Side-chain edits in a minibinder against ribosomal protein uL18

The target is bacterial uL18, a protein of the large ribosomal subunit. Its site consists of strands bearing aromatic and polar side chains, together with neighboring loops and helix residues. The binder, a 66-residue miniprotein, meets this site mainly with its first strand and its helix.

Target sequence: MARRNDSEAARRRRHVRVRKHVSGTDTRPRLCVFRSLNHIYAQVIDDGLGRTLAAASTLDAEIKASSKDKKKKEEAELVGTLVAKRAQDKGVNQVVFDRGGYKYHGRVRALADAARKAGLRF

Starting binder sequence: EPQGPEFEVIDVPLSPSQDLQEMIEIVKKAAKEILAARGKLKHLRMRFIDKNGNIIRALDFEKPPQ

Structure prediction before any mutation:
Amino acid sequence: MARRNDSEAARRRRHVRVRKHVSGTDTRPRLCVFRSLNHIYAQVIDDGLGRTLAAASTLDAEIKASSKDKKKKEEAELVGTLVAKRAQDKGVNQVVFDRGGYKYHGRVRALADAARKAGLRF
Amino acid sequence: EPQGPEFEVIDVPLSPSQDLQEMIEIVKKAAKEILAARGKLKHLRMRFIDKNGNIIRALDFEKPPQ
């Protein structure tokens, strides 16, 4: 005589719990970069869940207040620092860098270097 | 919303002190540039979010067919 409540209990309580520190079980979050002429955008994405965990850009009010008279490279550094802090506030300390088809140069490099200095490992 | 090489979502935090209509015009220009620079990208959604993560406004952009 087989126990039927094994299958019910296993099915009911087996699903993955999405928590602040879980980045889609088998995936690592991606630090993605997008760039326009006057702005740069960065976000940390959990590809397993299809969710953005943290985002920052030169459109952020915090960045605009700090970036008066700064060059675009320096603004990219502020974005990198801010997205890294926001990611760490969500429990993300390690990412995979995705430069989005842009060269690892200029503003993209400045953002990545600042994110590393702010504590993201990649 | 799943993201990938043909569909990307960009979240833009927006504070209450910022003018939504001004920011919309900025992202419209940015979206065209991003779509042009990313050869595989066909669809781009740009979302303004508040500090709690609520969506204030979403804009969808598609690469024109050739």

The target's Phe34, Tyr41, Gln43 and Thr52 lie in strands, while its Ser36, Leu37, His39, Leu59 and Tyr102 lie in loops. All structures and effects described here come from computational prediction, not measurement. Each variant is made from, and compared with, the current lead, meaning the best design so far.

Problem. Binder Glu8, in the first strand, becomes its neutral amide counterpart in p.Glu8Gln. What follows?

Solution. With p.Glu8Gln the modelled interface improves. Both side chains rest against target Phe34, so the contacts do not explain the gain. Shedding a negative charge beside an aromatic ring may help. This variant becomes the current lead.

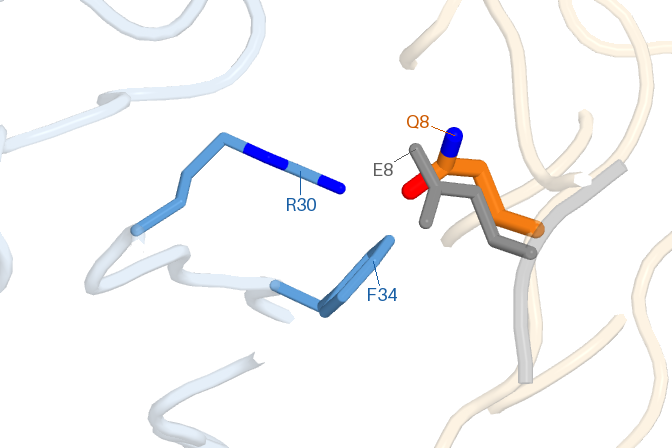
The p.Glu8Gln edit beside target Arg30 and Phe34, with the old side chain gray, the new one orange and target residues blue. Throughout, dashed lines are the polar contacts of just the one model drawn; the text follows the consensus of the predictions, so the two can differ.

Problem. How does p.Ile26His, which puts a polar ring on the binder's helix, affect the design?

Solution. The p.Ile26His variant is less likely to bind, by the model. Ile26 lies against target His39 and Leu59, whereas histidine keeps only Leu59. A branched hydrocarbon probably fits between these neighbors better than a flat, polar ring. Ile26 stays.

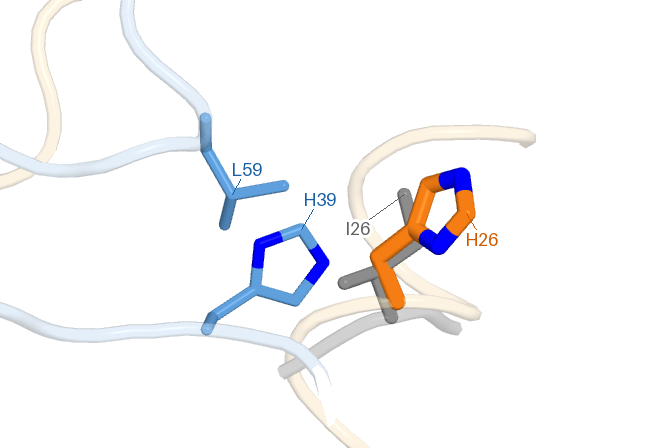
The p.Ile26His edit with target His39 and Leu59.

Problem. In the loop after the binder's helix, p.Arg38Leu exchanges a long, charged side chain for a shorter, nonpolar one. What is the effect?

Solution. By the model, p.Arg38Leu makes binding more likely. Arginine touches target Phe34, Gly100 and Tyr102 and hydrogen-bonds to the Gly100 backbone. Leucine gives up that bond, keeps both aromatic neighbors and meets target Gly101 in place of Gly100. A compact hydrophobic group beside these rings appears to be worth more than the hydrogen bond. Leu38 joins Gln8 in the current lead.

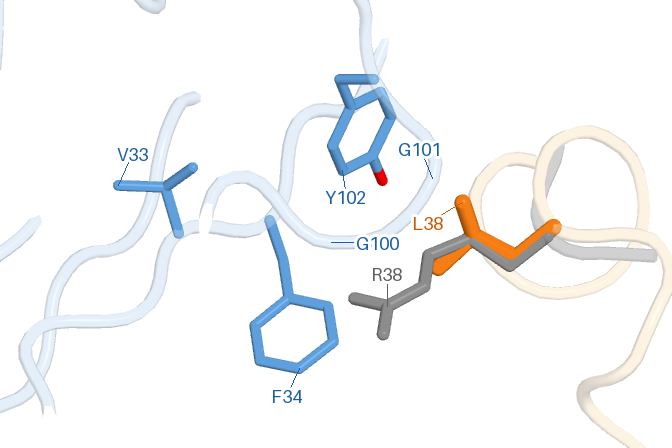
The p.Arg38Leu edit among target Phe34, Gly100, Gly101 and Tyr102.

Problem. What happens when p.Leu38Trp brings a large aromatic group to the same binder position?

Solution. The modelled interface deteriorates sharply with p.Leu38Trp. Tryptophan retains leucine's partners and adds target Cys32 and Gly100. Nearby, binder Glu33 gains contact with target Leu37, and binder Ala37 with target Tyr102. The bulky indole may be accommodated only by straining the local fit, so touching more of the target need not be an advantage. Leu38 is kept.

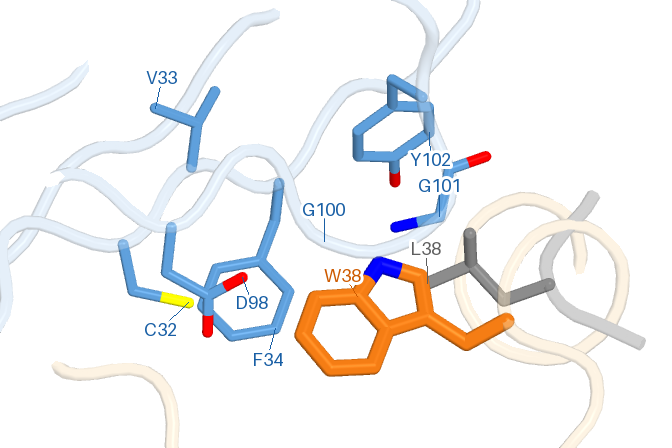
The p.Leu38Trp edit with target Cys32, Phe34, Gly100, Gly101 and Tyr102.

Problem. The edit p.Asp11Gly removes a side chain from the binder's first strand. How does the variant fare?

Solution. Binding becomes less likely with p.Asp11Gly, according to the model. The backbone hydrogen bond to target Gln43 survives, but aspartate's hydrogen bond and packing with target Thr52 disappear. A new contact between binder Pro13 and target Ala56 does not compensate. Glycine's flexibility may also loosen a strand that needs to stay extended. The current lead keeps Asp11.

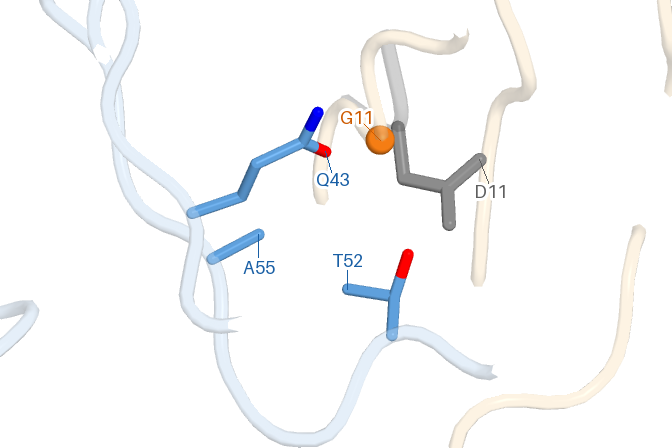
The p.Asp11Gly edit near target Gln43, Thr52 and Ala55.

Problem. What comes of trimming one carbon from a side chain on the binder's helix with p.Ile34Val?

Solution. The modelled interface is about as good with p.Ile34Val as without it. Isoleucine sits against target Phe34 and Tyr41, while valine only grazes target Phe34, Arg35 and Tyr102. That looser packing has no clear cost, suggesting some tolerance for a smaller hydrophobic residue. Ile34 remains.

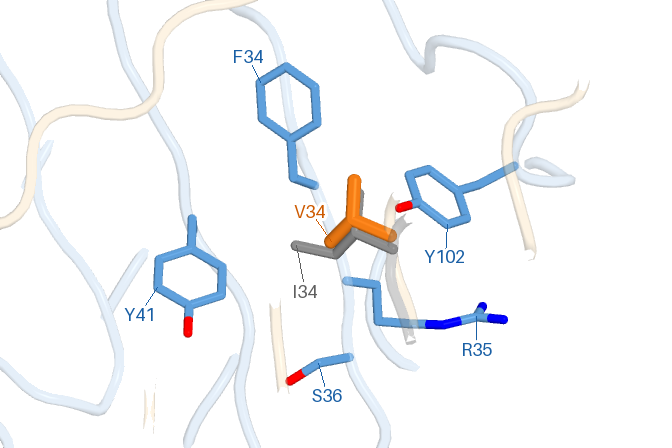
The p.Ile34Val edit with target Phe34, Arg35, Tyr41 and Tyr102.

Problem. Also on the binder's helix, p.Val27Met lengthens a nonpolar side chain. Which way does the prediction go?

Solution. The p.Val27Met variant is far less likely to bind, by the model. Valine only brushes target Leu59. Methionine reaches target Tyr41, but binder Ile34 loses its contact with that ring. Since valine at position 34 gives up the same contact harmlessly, a broader disturbance in how the helix sits is the likelier cause. Val27 is retained.

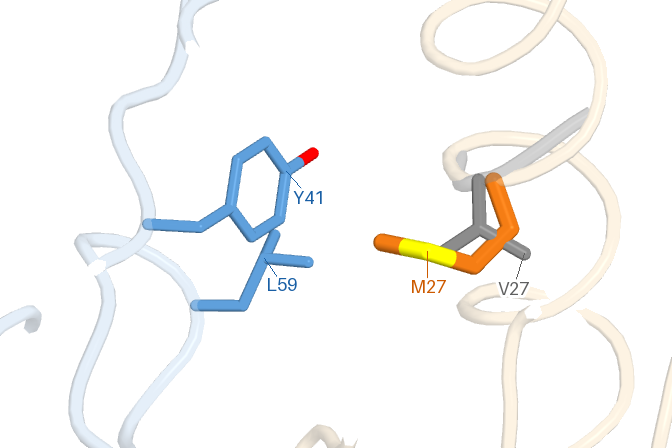
The p.Val27Met edit beside target Tyr41 and Leu59.

Problem. What does p.Glu33Asp do by shortening an acidic side chain on the binder's helix?

Solution. Predicted binding is essentially unchanged by p.Glu33Asp. Either residue touches target Ser36 and hydrogen-bonds to the backbone of target Leu37, so the shorter acid seems able to do the same job. The current lead keeps Glu33.

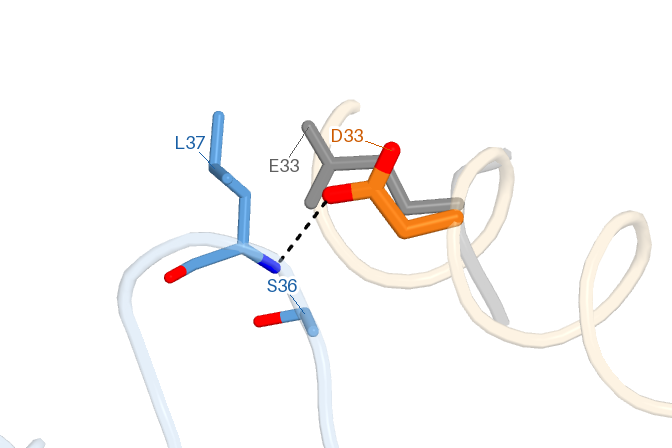
The p.Glu33Asp edit with target Ser36 and Leu37.

Problem. In the binder's first strand, p.Ile10Glu replaces a hydrocarbon with an acid. What results?

Solution. With p.Ile10Glu the modelled interface deteriorates greatly. Isoleucine nestles against target Phe34 and Tyr41. In the variant, the binder sits differently, with glutamate hydrogen-bonding to target Ser36 and Tyr41 and touching Ser36, His39 and Leu59. Burying a carboxylate against the aromatic pair is probably costly enough to favor another, poorer arrangement, despite its new hydrogen bonds. Ile10 stays.

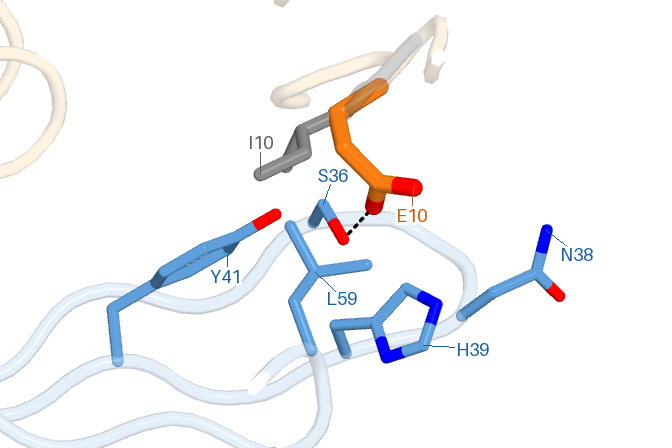
The p.Ile10Glu edit with target Ser36, His39, Tyr41 and Leu59, the current lead overlaid on the variant's pose.

Problem. How does the design respond to a positive charge in the binder's first strand, introduced by p.Gln8Arg?

Solution. The model finds p.Gln8Arg about as likely to bind as the current lead. Arginine maintains the contact with target Phe34 and comes close to the like charge of target Arg30 without an evident net penalty. Glutamine and arginine thus both fare better than glutamate, a pattern that charge pairing with Arg30 cannot explain. Gln8 is carried forward.

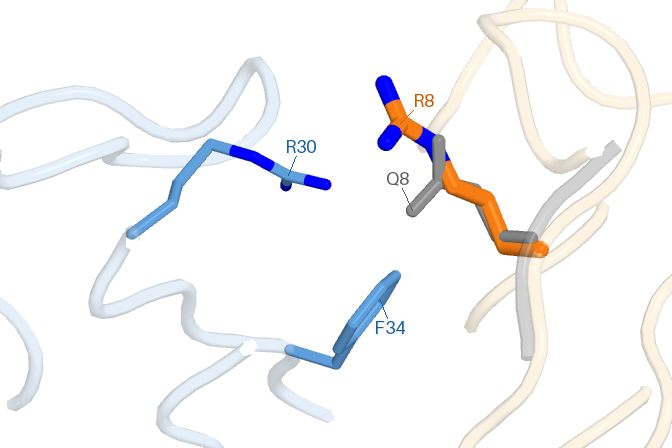
The p.Gln8Arg edit beside target Arg30 and Phe34.

Problem. Binder Ala30 faces the target from the helix. What is the effect of enlarging it with p.Ala30Leu?

Solution. The p.Ala30Leu edit makes binding much less likely, by the model. Alanine fits against target Tyr41, whereas leucine merely skims target Ser36, His39 and Leu59. Binder Gln18, Ile26 and Ile34 lose their packing with target Ala61, Leu59 and Tyr41, respectively. New hydrogen bonds, from the binder's Asp11 backbone to target Tyr41 and from binder Glu33 to target Ser36, do not offset this. Such scattered losses suggest that leucine wedges the helix out of place. The edit is dropped.

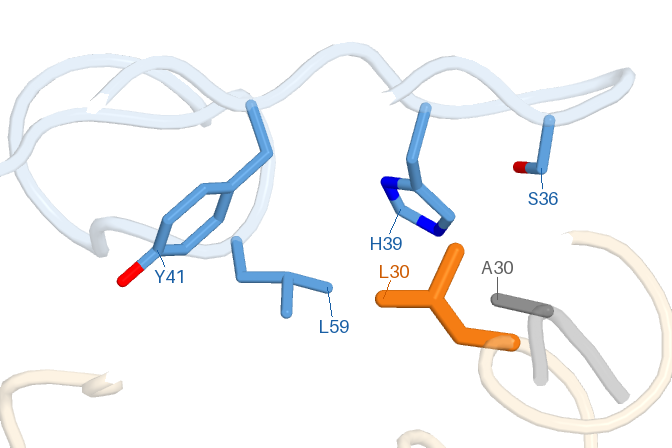
The p.Ala30Leu edit among target Ser36, His39, Tyr41 and Leu59.

Problem. And what of p.Ala30Tyr, which offers both a ring and a hydroxyl at that binder position?

Solution. The modelled interface deteriorates severely under p.Ala30Tyr. Where alanine has a defined place against target Tyr41, this variant cannot be positioned reliably, so no new contacts can be assigned. The ring is plausibly too large for the space beneath the helix. The current lead is unchanged.

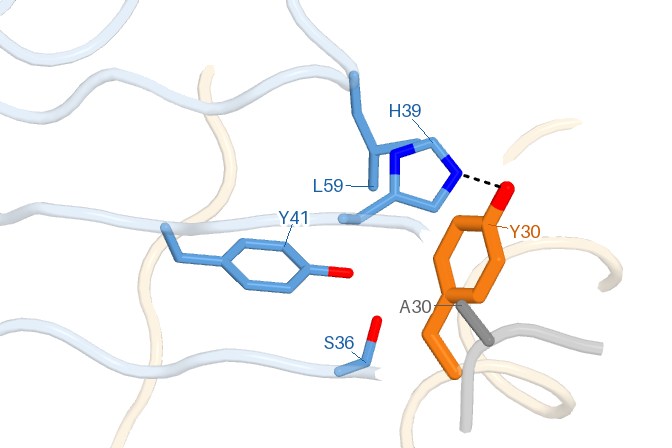
The p.Ala30Tyr edit with target Ser36, His39, Tyr41 and Leu59.

Problem. On the binder's second strand, p.Met46Asp swaps a flexible, nonpolar side chain for a short acid. What happens?

Solution. By the model, the p.Met46Asp variant is far less likely to bind. Methionine contacts target Tyr41, but with aspartate the binder's placement is uncertain. The edit probably removes hydrophobic cover from the tyrosine, and may also unsettle the binder's fold, since aspartate is poorly suited to strands. Met46 remains.

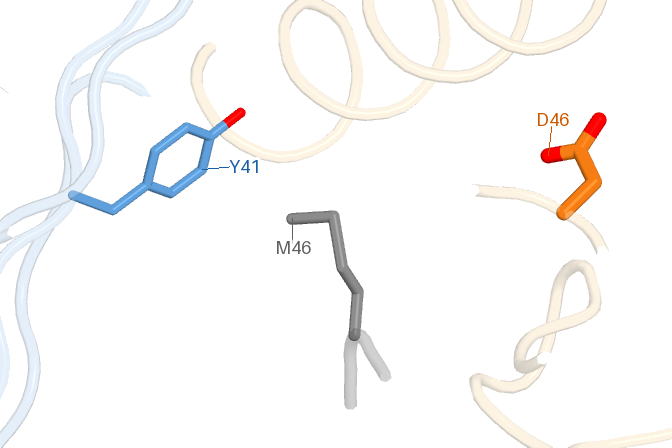
The p.Met46Asp edit near target Tyr41, the variant overlaid on the current lead's pose.

Problem. How does a smaller branched residue perform in the binder's loop, as in p.Leu38Val?

Solution. The modelled interface holds roughly steady with p.Leu38Val. Of leucine's target partners, Phe34, Gly101 and Tyr102, valine keeps only Tyr102. A compact nonpolar group against that ring may be sufficient. Leu38 stays in the current lead.

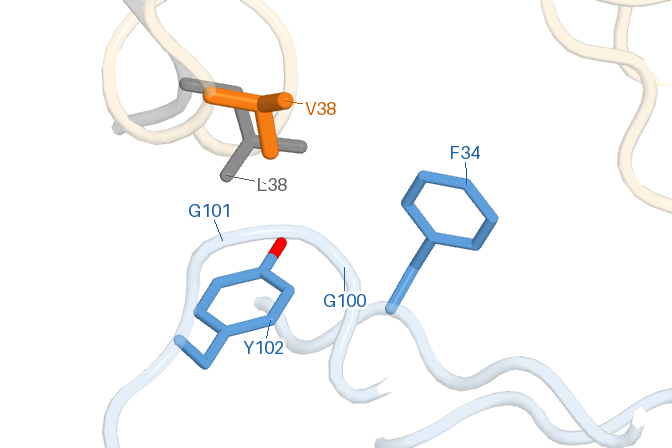
The p.Leu38Val edit with target Phe34, Gly100, Gly101 and Tyr102.

Problem. What about a longer, unbranched residue there, with p.Leu38Met?

Solution. The model rates p.Leu38Met less likely to bind. Methionine keeps target Phe34 but trades Gly101 and Tyr102 for Gly100. Arginine and tryptophan also reach target Gly100, and both also trail leucine, which suggests that this spot prefers a short, branched shape and that hydrophobicity alone is not enough. Leu38 is kept.

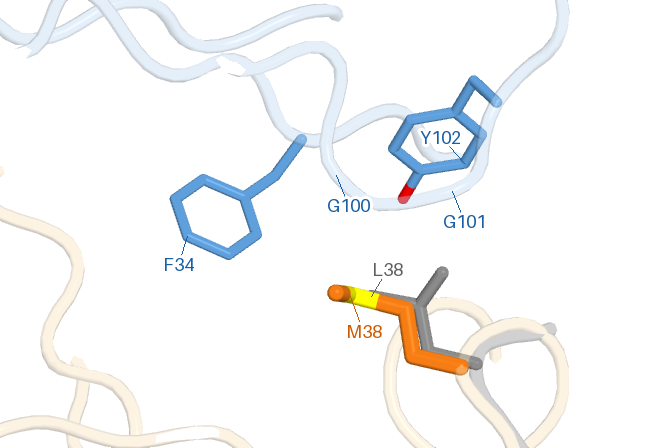
The p.Leu38Met edit among target Phe34, Gly100, Gly101 and Tyr102.

Problem. The edit p.Glu33Phe turns an acid on the binder's helix into an aromatic residue. How does it compare?

Solution. A large deterioration of the modelled interface follows p.Glu33Phe. Glutamate touches target Ser36 and hydrogen-bonds to the target's Leu37 backbone, while the variant yields no trustworthy arrangement. Phenylalanine's side chain cannot form that bond, and it adds bulk. Given that aspartate is tolerated, this target loop seems to want a polar partner. Glu33 is retained.

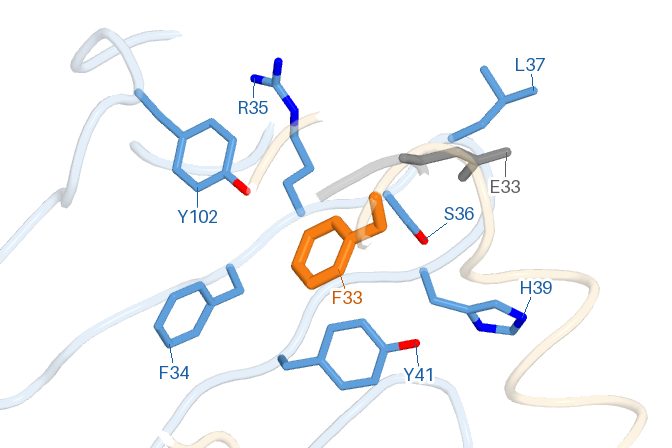
The p.Glu33Phe edit with target Phe34, Ser36, Leu37 and Tyr41, the variant overlaid on the current lead's pose.

Problem. What does p.Ala30Asp do by placing a short acid on the target-facing side of the binder's helix?

Solution. The p.Ala30Asp variant is more likely to bind, by the model. Aspartate preserves alanine's contact with target Tyr41, adds packing against Ser36 and His39, and hydrogen-bonds to Ser36 and Tyr41. Unlike leucine or tyrosine, it appears both compact enough to fit and well placed to accept bonds from the target's hydroxyl groups. Asp30 enters the current lead alongside Gln8 and Leu38.

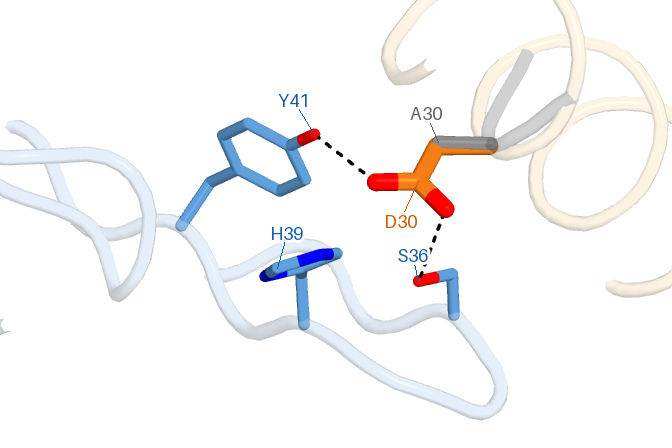
The p.Ala30Asp edit beside target Ser36, His39 and Tyr41.

Problem. With binder Asp30 now one helical turn away, what is the effect of p.Glu33Asp?

Solution. Once again, p.Glu33Asp leaves predicted binding about the same. Both acids keep the contact with target Ser36 and the hydrogen bond to the target's Leu37 backbone, so the new neighbor seems to create no preference between them. Glu33 stays.

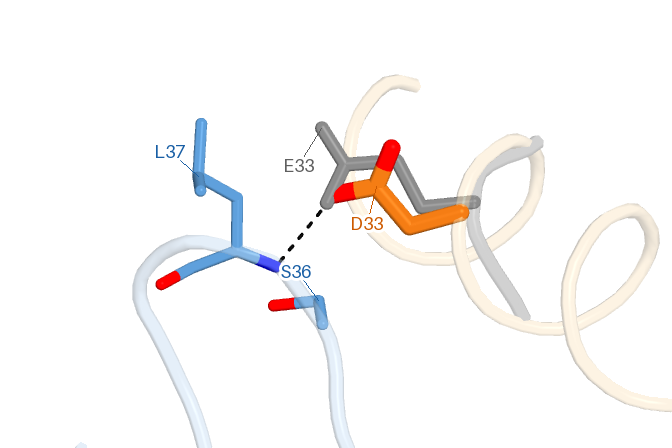
The p.Glu33Asp edit next to target Ser36 and Leu37.

The best design overall is p.Glu8Gln/p.Ala30Asp/p.Arg38Leu, which the model finds far more likely to bind than the starting binder.

Final binder sequence: EPQGPEFQVIDVPLSPSQDLQEMIEIVKKDAKEILAALGKLKHLRMRFIDKNGNIIRALDFEKPPQ

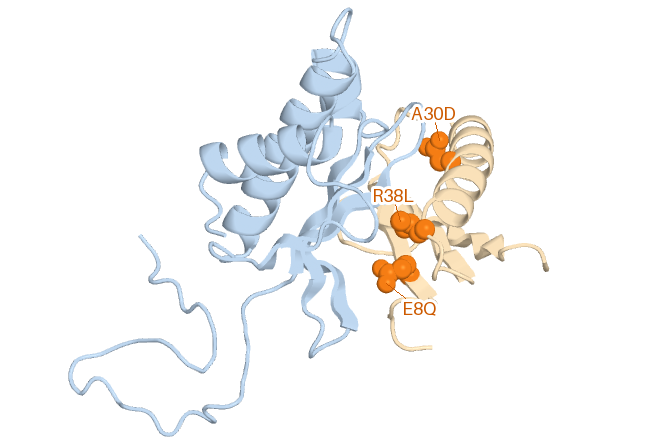
The whole final complex, with the target pale blue, the binder pale orange and side chains that differ from the start as orange spheres.

The predictions favor a binder whose first strand hydrogen-bonds to target Gln43 through the backbones of Val9 and Asp11, with Asp11 also engaging target Thr52. They favor hydrophobic cover for the target's Phe34, Tyr41 and Leu59, supplied by binder Ile10, Val12, Ile26, Met46 and Ile34, though valine is tolerated at 34. Toward the target's Ser36 loop they favor acids that form hydrogen bonds: aspartate at binder position 30, and glutamate or aspartate at 33. Binder position 38 does best with leucine or valine, and position 8 with glutamine or arginine.

The changes to avoid in the binder, by these predictions, are acids at 8, 10 or 46, glycine at 11, histidine at 26, long or bulky residues at 38, and larger nonpolar or aromatic side chains at 27, 30 or 33, where the helix seems to need a close fit against the target.